# Mutating a minibinder against a DUF493 protein

The target, a DUF493 domain-containing protein from Succinimonas: MIAAAFGEVLNFPCSVKFRFIGENSGELHDNVRKFFTEDLRIVPAEIAPGRISKNGRYLTLNVTVEVSSEDMMNTVYREGARVPLVVHVL

The starting binder, a helical protein of 94 residues: GEESIRDRLELFLLIPEELADDPEIKALAEGRYAGYSPEEFSSVYRRLDRILDRFDKNFKRLKKSLTPEERREFEEAYSQLRELIRRIEKKLRQ

Computed backbone of the complex, before any changes:
Amino acid sequence: MIAAAFGEVLNFPCSVKFRFIGENSGELHDNVRKFFTEDLRIVPAEIAPGRISKNGRYLTLNVTVEVSSEDMMNTVYREGARVPLVVHVL
Amino acid sequence: GEESIRDRLELFLLIPEELADDPEIKALAEGRYAGYSPEEFSSVYRRLDRILDRFDKNFKRLKKSLTPEERREFEEAYSQLRELIRRIEKKLRQ
């Protein structure tokens, strides 16, 4: 949400980093990867682990991906939050 | 599993840290917004306000269940988010 809203001059395609905050389990990475590869049919340039919450419950995955349109960006924010184990997309 | 109150608190403690470390959020708070239209700024600002409203609503829901220490932690996270938004607002008026 915020990273994409700030970083995007309206010159698509462009590289965007999304922050997927989800439950810190071994399945989170694959769930997020499949969202991009299977639902959106795009291979992210990187999915990297980031910040872990105070008690380890949540993990942020930093997803860097080429975004082709504003519609795609909005789809990531809307549908990404529905990915299993994901609780927020920033 | 049913999400516990501590799990919800832990999530809300993480969000302001993610936003504070965001290079693009920092750029906006520092007034580096070349290439943004006024409409784009308004949209970003409204999205940040919605996050703040969700913090307030969740606090109202959870306040009877939070210990004094947990309440303080939530209030600190809320304050961090409010300060970030206020800095962005200040720069928009320059």

The site centres on target strands bearing R19, I21, R51, Y58, T60, V87 and H88, beside the loop from I52 to R57. Binder helix 1 lies against this surface, while helices 2 and 3 start out touching the target's N-terminal residues. All structures and outcomes here are computed predictions, with no experiment behind them.

Mutations are always in the binder, and target residues are marked as such. Each design is compared with the current lead, initially the starting binder.

## 1. Positions 17, 25 and 51

Q: What do E17D, I25T and I51L do together?

A: The design comes out behind in the prediction, with no reliable pose. In the lead, E17 forms a salt bridge with target R51, I25 rests on target I2 and F6, and I51 meets target M1. A shorter acid and a smaller, more polar residue at 25 may weaken those contacts.

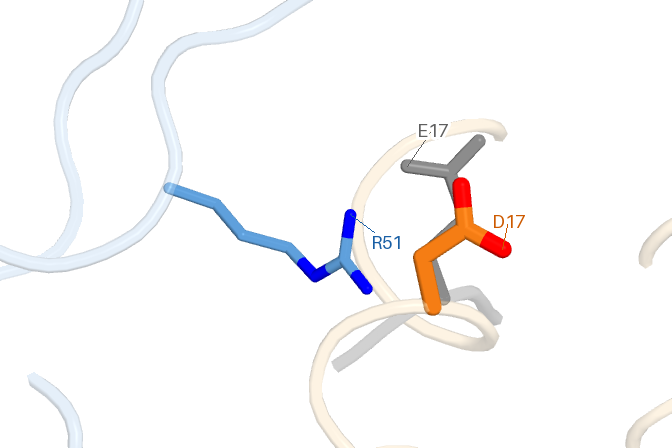
E17D beside target R51, with the old side chain gray, the new one orange and the target blue. Dashes in these pictures mark polar contacts in a single prediction; the text follows the consensus of the predictions, so the two can differ.

## 2. Positions 14, 17 and 47

Q: How does a design with L14V, E17L and R47A compare?

A: The modelled interaction gets weaker. V14 keeps target I21 and S53 but no longer reaches target R51. L17 touches that arginine without a salt bridge, and A47 trades a hydrogen bond to target M1's backbone for contact with target A5. Gains elsewhere, including I15 on target L90, apparently cannot compensate.

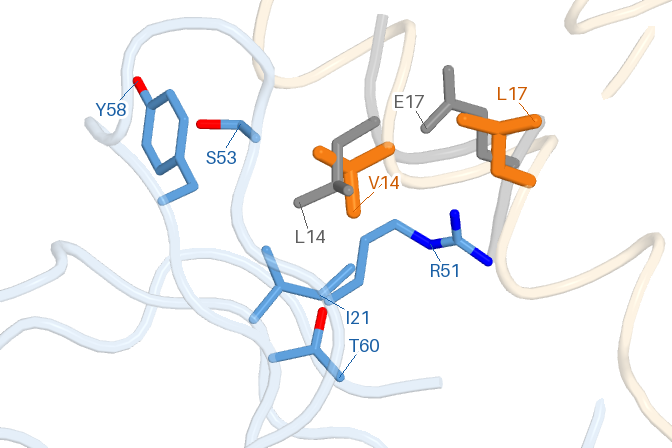
L14V and E17L near target I21, R51 and S53.

## 3. Positions 11, 14 and 36

Q: What follows from L11M, L14P and Y36W?

A: A much weaker binder is expected, and its placement is uncertain. L11 normally sits against target Y58 and V87, and Y36 against target A5 and F6. Proline is a plausible culprit: lacking a backbone NH, it could disrupt helix 1 at the interface.

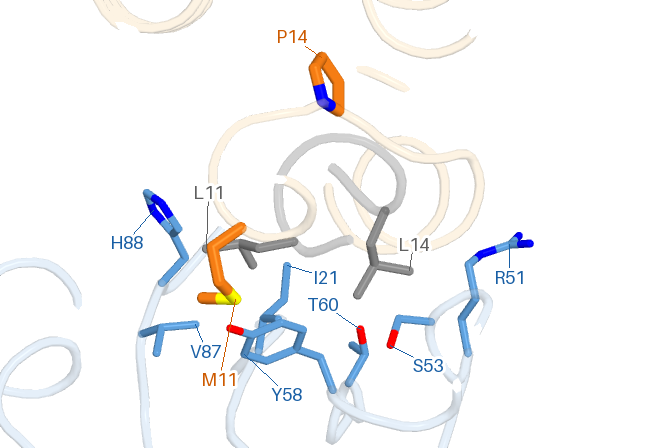
L11M and L14P laid onto the earlier pose, near target I21, Y58 and V87.

## 4. Positions 10, 11 and 21

Q: What is the effect of E10A, L11T and D21A?

A: This design falls far behind in the prediction and finds no dependable pose. The lead's E10 hydrogen-bonds to target S53, N55 and the backbone of target N55, G56 and R57. Alanine cannot do this, nor replace D21's salt bridge with target R51, and threonine offers less nonpolar surface than L11.

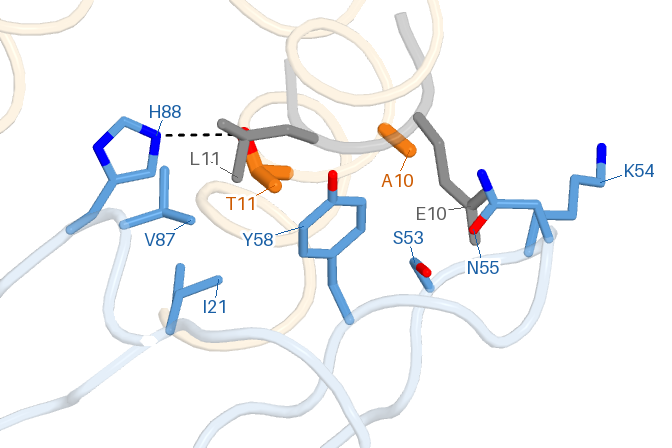
E10A and L11T with target S53, N55, Y58 and V87.

## 5. Positions 22, 35 and 47

Q: How do D22L, G35W and R47W fare?

A: They are inferior by the score, with the docking unresolved. Leucine cannot keep D22's salt bridge to target R19. Tryptophans replace a loop glycine that grazes target V9 and the arginine bonded to target M1, and may be hard to accommodate.

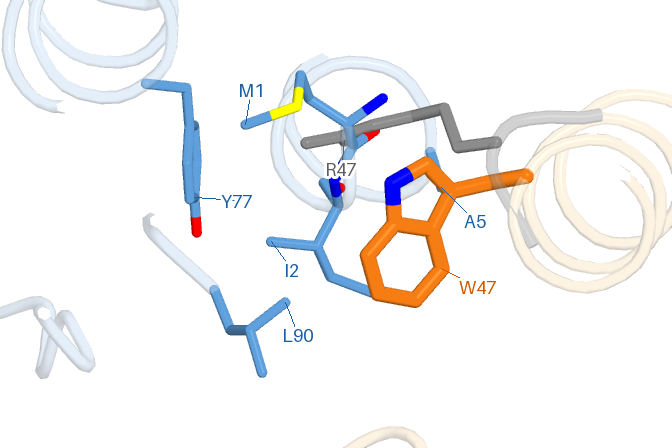
R47W near target M1, I2 and A5.

## 6. Positions 10, 11 and 22

Q: Suppose D22L comes with E10T and L11F?

A: Predicted binding weakens, again without a trustworthy pose. Threonine is probably too short to reproduce E10's bonds to the target loop, phenylalanine may fit differently against target Y58 and V87, and the acid facing target R19 is gone.

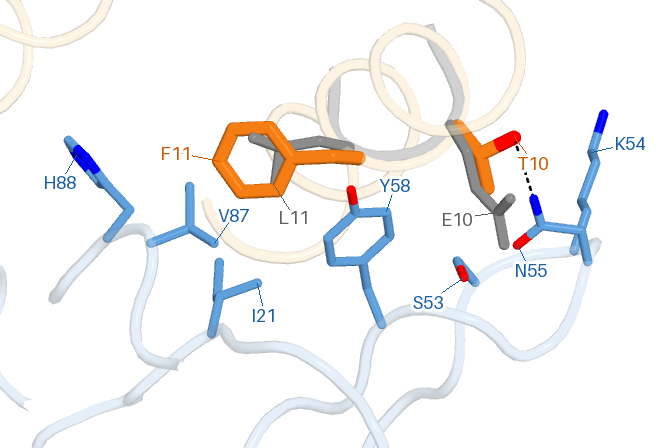
E10T and L11F beside target S53, N55 and Y58.

## 7. Positions 18, 24 and 40

Q: What happens with E18R, E24R and E40A?

A: The modelled interaction gets much weaker, and no pose is convincing. E18 pairs with target R19 and R51 and hydrogen-bonds to target T60, so arginine here likely brings repulsion. E24's contact with target F6 and E40's faint one with target E8 offer fewer clues.

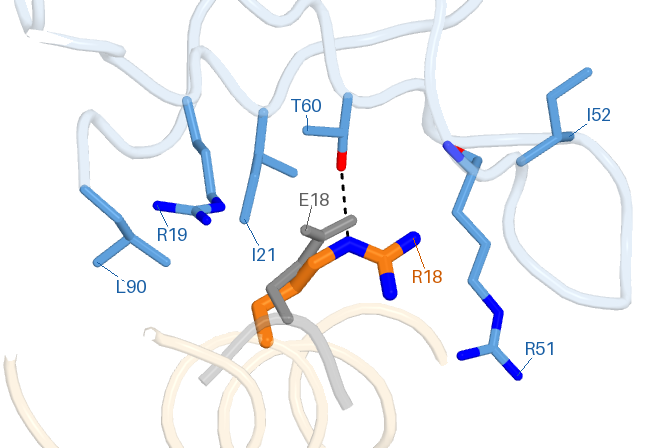
E18R among target R19, R51 and T60.

## 8. Positions 10, 19 and 28

Q: Where do E10Q, L19S and L28K leave the design?

A: Far behind in the prediction, with no settled binding mode. Glutamine keeps E10's length but loses the charge that suits backbone NH groups. Meanwhile, polar residues replace the leucines covering target I2 and F6. Either change could matter.

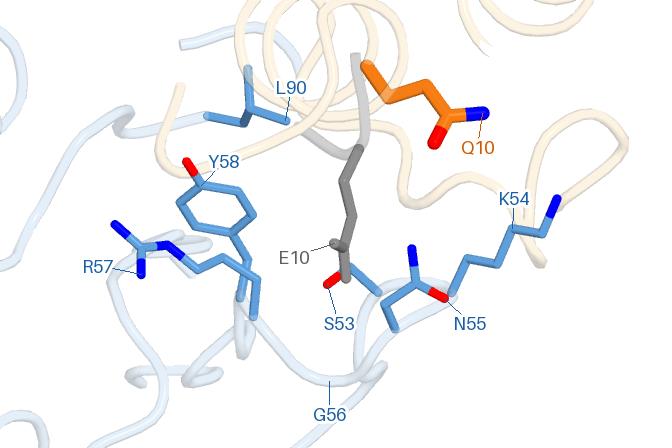
E10Q laid onto the earlier pose, beside target S53, N55, G56 and R57.

## 9. Positions 18, 46 and 47

Q: What do E18V, R46Y and R47Q bring?

A: The modelled interaction gets stronger, and all three are carried forward in a new lead. The pose shifts. V18 gives up the glutamate's salt bridges and hydrogen bond but lies against target R19, R51 and T60. Y46 reaches target L10 and M73, where arginine had no lasting contact.

Q47 leaves target M1 and hydrogen-bonds to target R19, Y77 and the backbone of target K17, using an amide that can both donate and accept. D22 also gains a salt bridge with target K17. Helix 3's new footing may outweigh the lost bonds, though no mutation is tested alone.

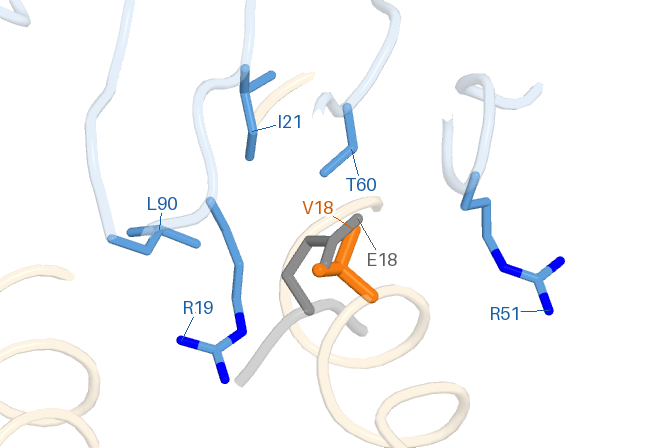
E18V against target R19, R51 and T60.

## 10. Positions 14, 45 and 54

Q: How does the new lead respond to L14H, Y45R and R54F?

A: The result is expected to be a stronger binder and becomes the current lead. H14 retains leucine's contacts with target I21, R51 and S53, adds target I52, and hydrogen-bonds to target T60. A ring with polar nitrogens seems suited to this mixed surface. F54 packs against target H88 in place of a hydrogen bond, while R45 only brushes target F6, where tyrosine covered target I2 and F6. The credit belongs to the set.

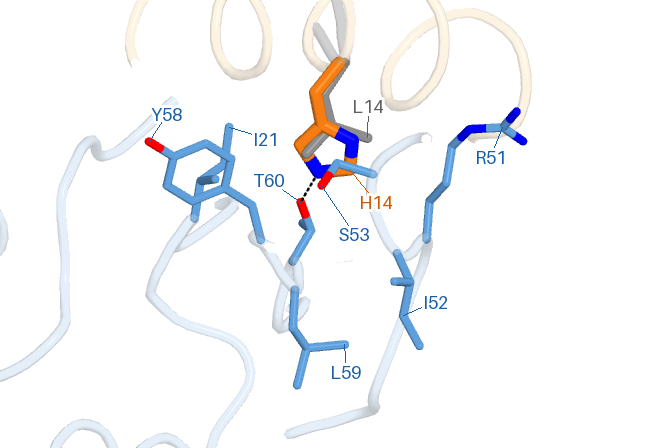
L14H with target I21, R51, I52, S53 and T60.

## 11. Positions 7, 11 and 46

Q: What comes of D7R, L11Y and Y46K?

A: The design is far inferior by the score. R7 replaces a salt bridge to target R57 with a nearby like charge, and the pose moves. Y11 adds target H88 and K46 pairs with target E70, but V18 loses target R51. Repulsion or the bulkier ring may displace helix 1.

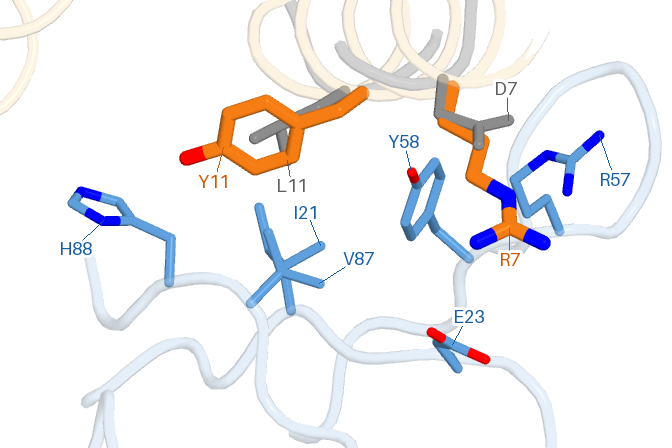
L11Y and D7R near target I21, R57, Y58 and H88.

## 12. Positions 18, 42 and 54

Q: How do V18T, S42M and F54Q change the picture?

A: Predicted binding drops sharply. T18 hydrogen-bonds to target T60 but loses target R51, Q54 swaps packing on target H88 for a hydrogen bond, and M42 hardly reaches target L10. L11 and I15 both lose target I21, and Q47 its bond to target Y77. The new polar bonds seem a poor exchange.

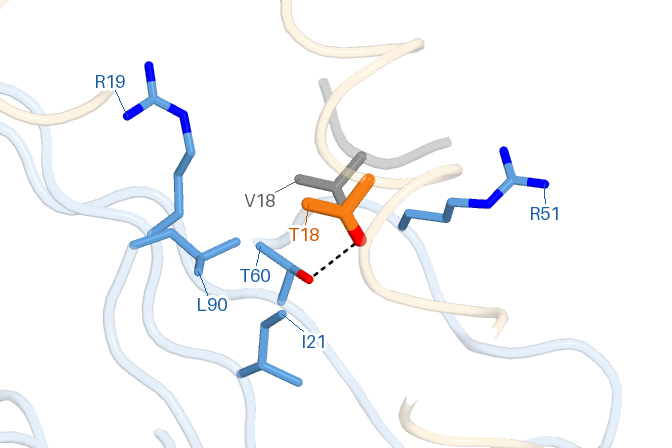
V18T near target I21, R51 and T60.

## 13. Positions 18, 42 and 59

Q: What about V18E, S42F and F59Y?

A: The design comes out well behind in the prediction. Restored E18 bonds to target R51's backbone without recovering its original salt bridges, so its charge may be poorly satisfied in this pose. F42 gains contact with target A4, F6, V9 and L10, and position 59 stays off the interface. More contact need not mean a better fit.

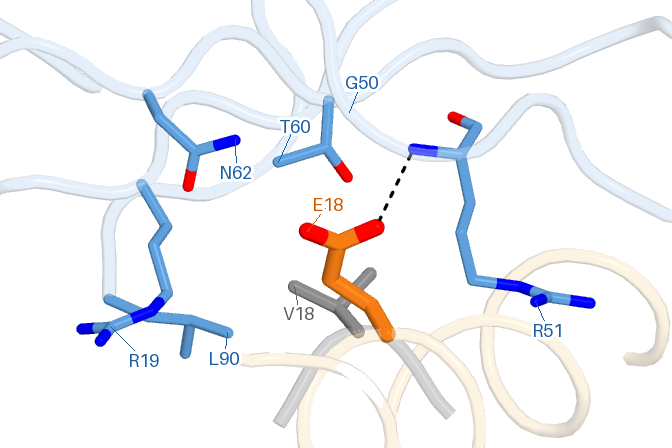
V18E beside target R19, R51 and T60.

## 14. Positions 17, 38 and 42

Q: What is the outcome of E17D, P38A and S42L?

A: The modelled interaction weakens. D17 still touches target R51 but loses the salt bridge, probably because it is one carbon shorter. That is the clearest change, since position 38 has no stable target contact and L42, like serine, only skims target V9 and L10.

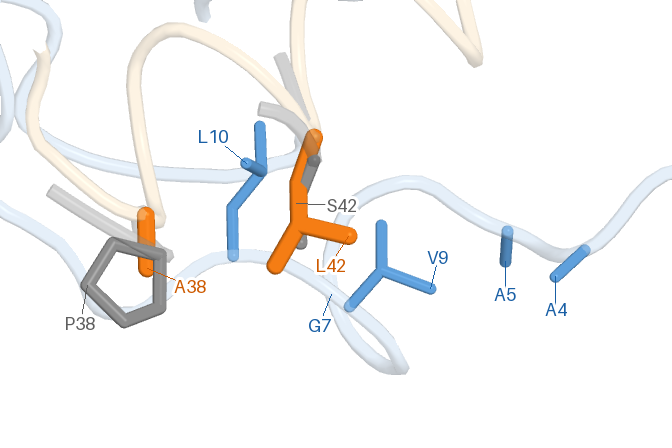
S42L and P38A near target V9 and L10.

## 15. Positions 49, 51 and 92

Q: How do D49F, I51M and L92Y perform?

A: A weaker binder is expected. F49 removes a like-charge encounter with target E8 and meets target F6, M51 keeps target L90, and position 92 remains out of contact. Although E39 loses target C14, the contacts do not readily explain the decline.

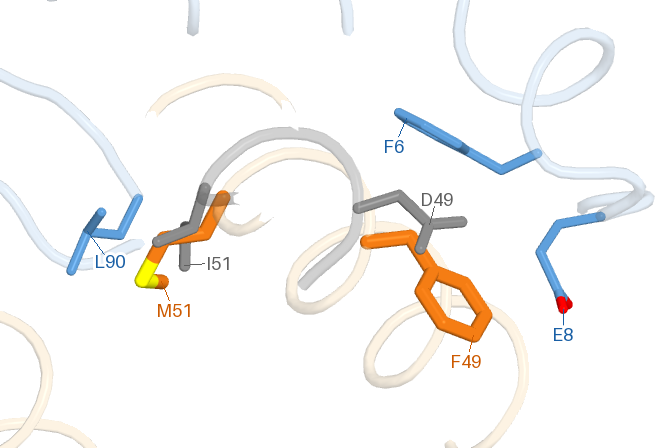
D49F and I51M with target F6, E8 and L90.

## 16. Positions 7, 53 and 86

Q: What results from D7N, D53K and R86E?

A: The design is superior by the score and takes over as the current lead. N7 replaces the salt bridge to target R57 with a hydrogen bond and keeps its backbone bond to target Y58. Positions 53 and 86 make no steady target contact before or after. The contacts leave the gain unexplained, but a charge at 7 appears dispensable.

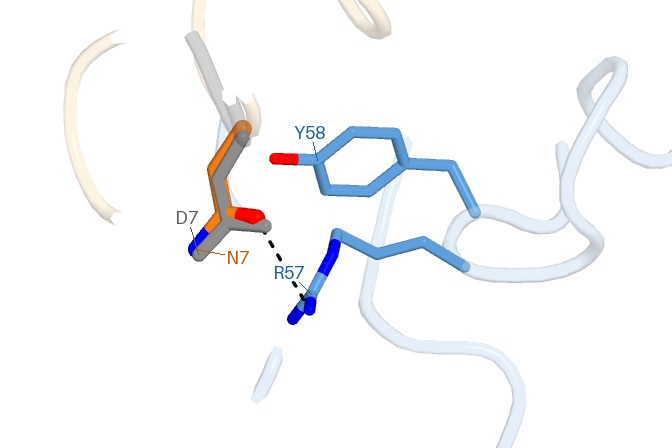
D7N with target R57 and Y58.

## 17. Positions 6, 42 and 50

Q: What do R6L, S42L and R50S do to this lead?

A: The modelled interaction becomes much weaker. In the lead, S42 hydrogen-bonds to target E8 and R50 lies against target Y77. L42 touches target V9 instead, S50 loses steady contact, and position 6 has none either way. Y46 also leaves target M73 and L11 leaves target I21, suggesting that the disturbance spreads.

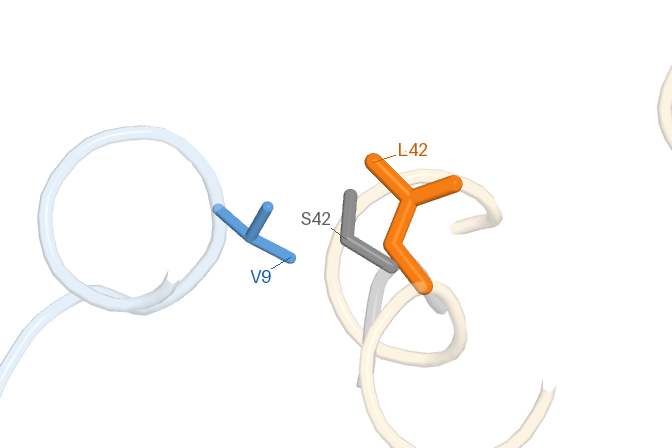
S42L near target V9, with the old binder laid onto the new pose.

## 18. Positions 47, 50 and 54

Q: How do Q47E, R50H and F54H compare?

A: They come out far behind in the prediction. E47 touches target L90 but loses glutamine's hydrogen bonds to target K17, R19 and Y77, perhaps because a carboxylate cannot donate. The histidines fail to hold target Y77 and H88, and L11 loses target I21.

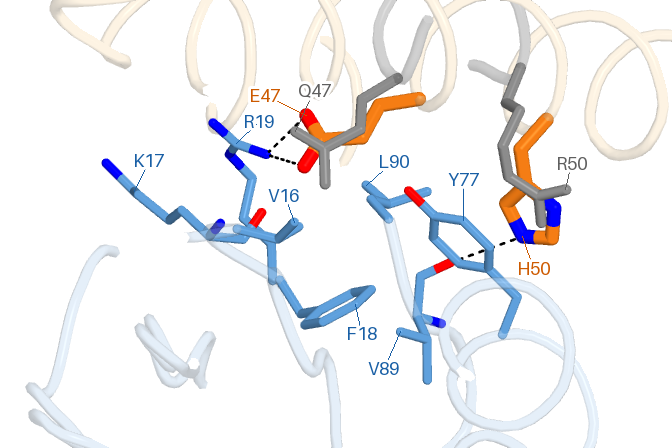
Q47E and R50H near target K17, R19, Y77 and L90.

## What this target wants

The best design is number 16, which carries D7N, L14H, E18V, Y45R, R46Y, R47Q, D53K, R54F and R86E. It has a confidently modelled interface and is expected to bind far more strongly than the starting binder.

Its sequence: GEESIRNRLELFLHIPEVLADDPEIKALAEGRYAGYSPEEFSSVRYQLDRILKFFDKNFKRLKKSLTPEERREFEEAYSQLRELIERIEKKLRQ

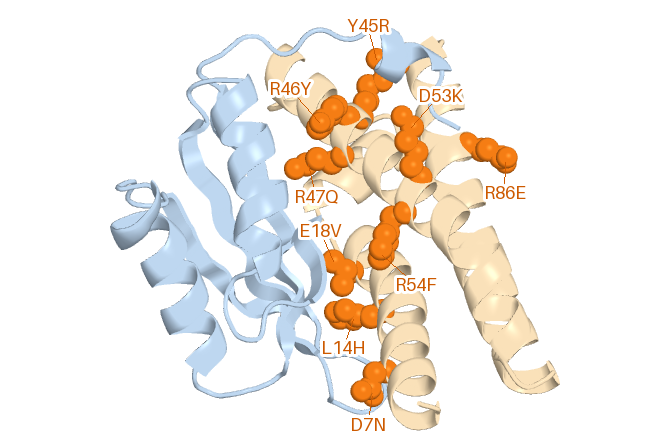
The final complex, with the target pale blue, the binder pale orange and side chains that differ from the start as orange spheres.

Because mutations come in groups, preferences at single positions are inferences. On helix 1, the predictions favor glutamate at 10 for the target loop, and aliphatic L11 and I15 over target I21. They favor histidine at 14 and valine at 18 beside target T60. Acids at 17, 21 and 22 pair with target R51, R19 and K17, while neutral asparagine serves at 7.

On helix 3, they favor a small polar residue at 42, tyrosine at 46 against target M73, and a hydrogen-bonding amide at 47. A long arginine at 50 reaches target Y77, and I51 and F54 give nonpolar cover to target L90 and H88.

The predictions argue against positive charges at 7 or 18 facing target arginines, proline within helix 1, replacing E10 or L11, shortening E17, and bulky residues at 42.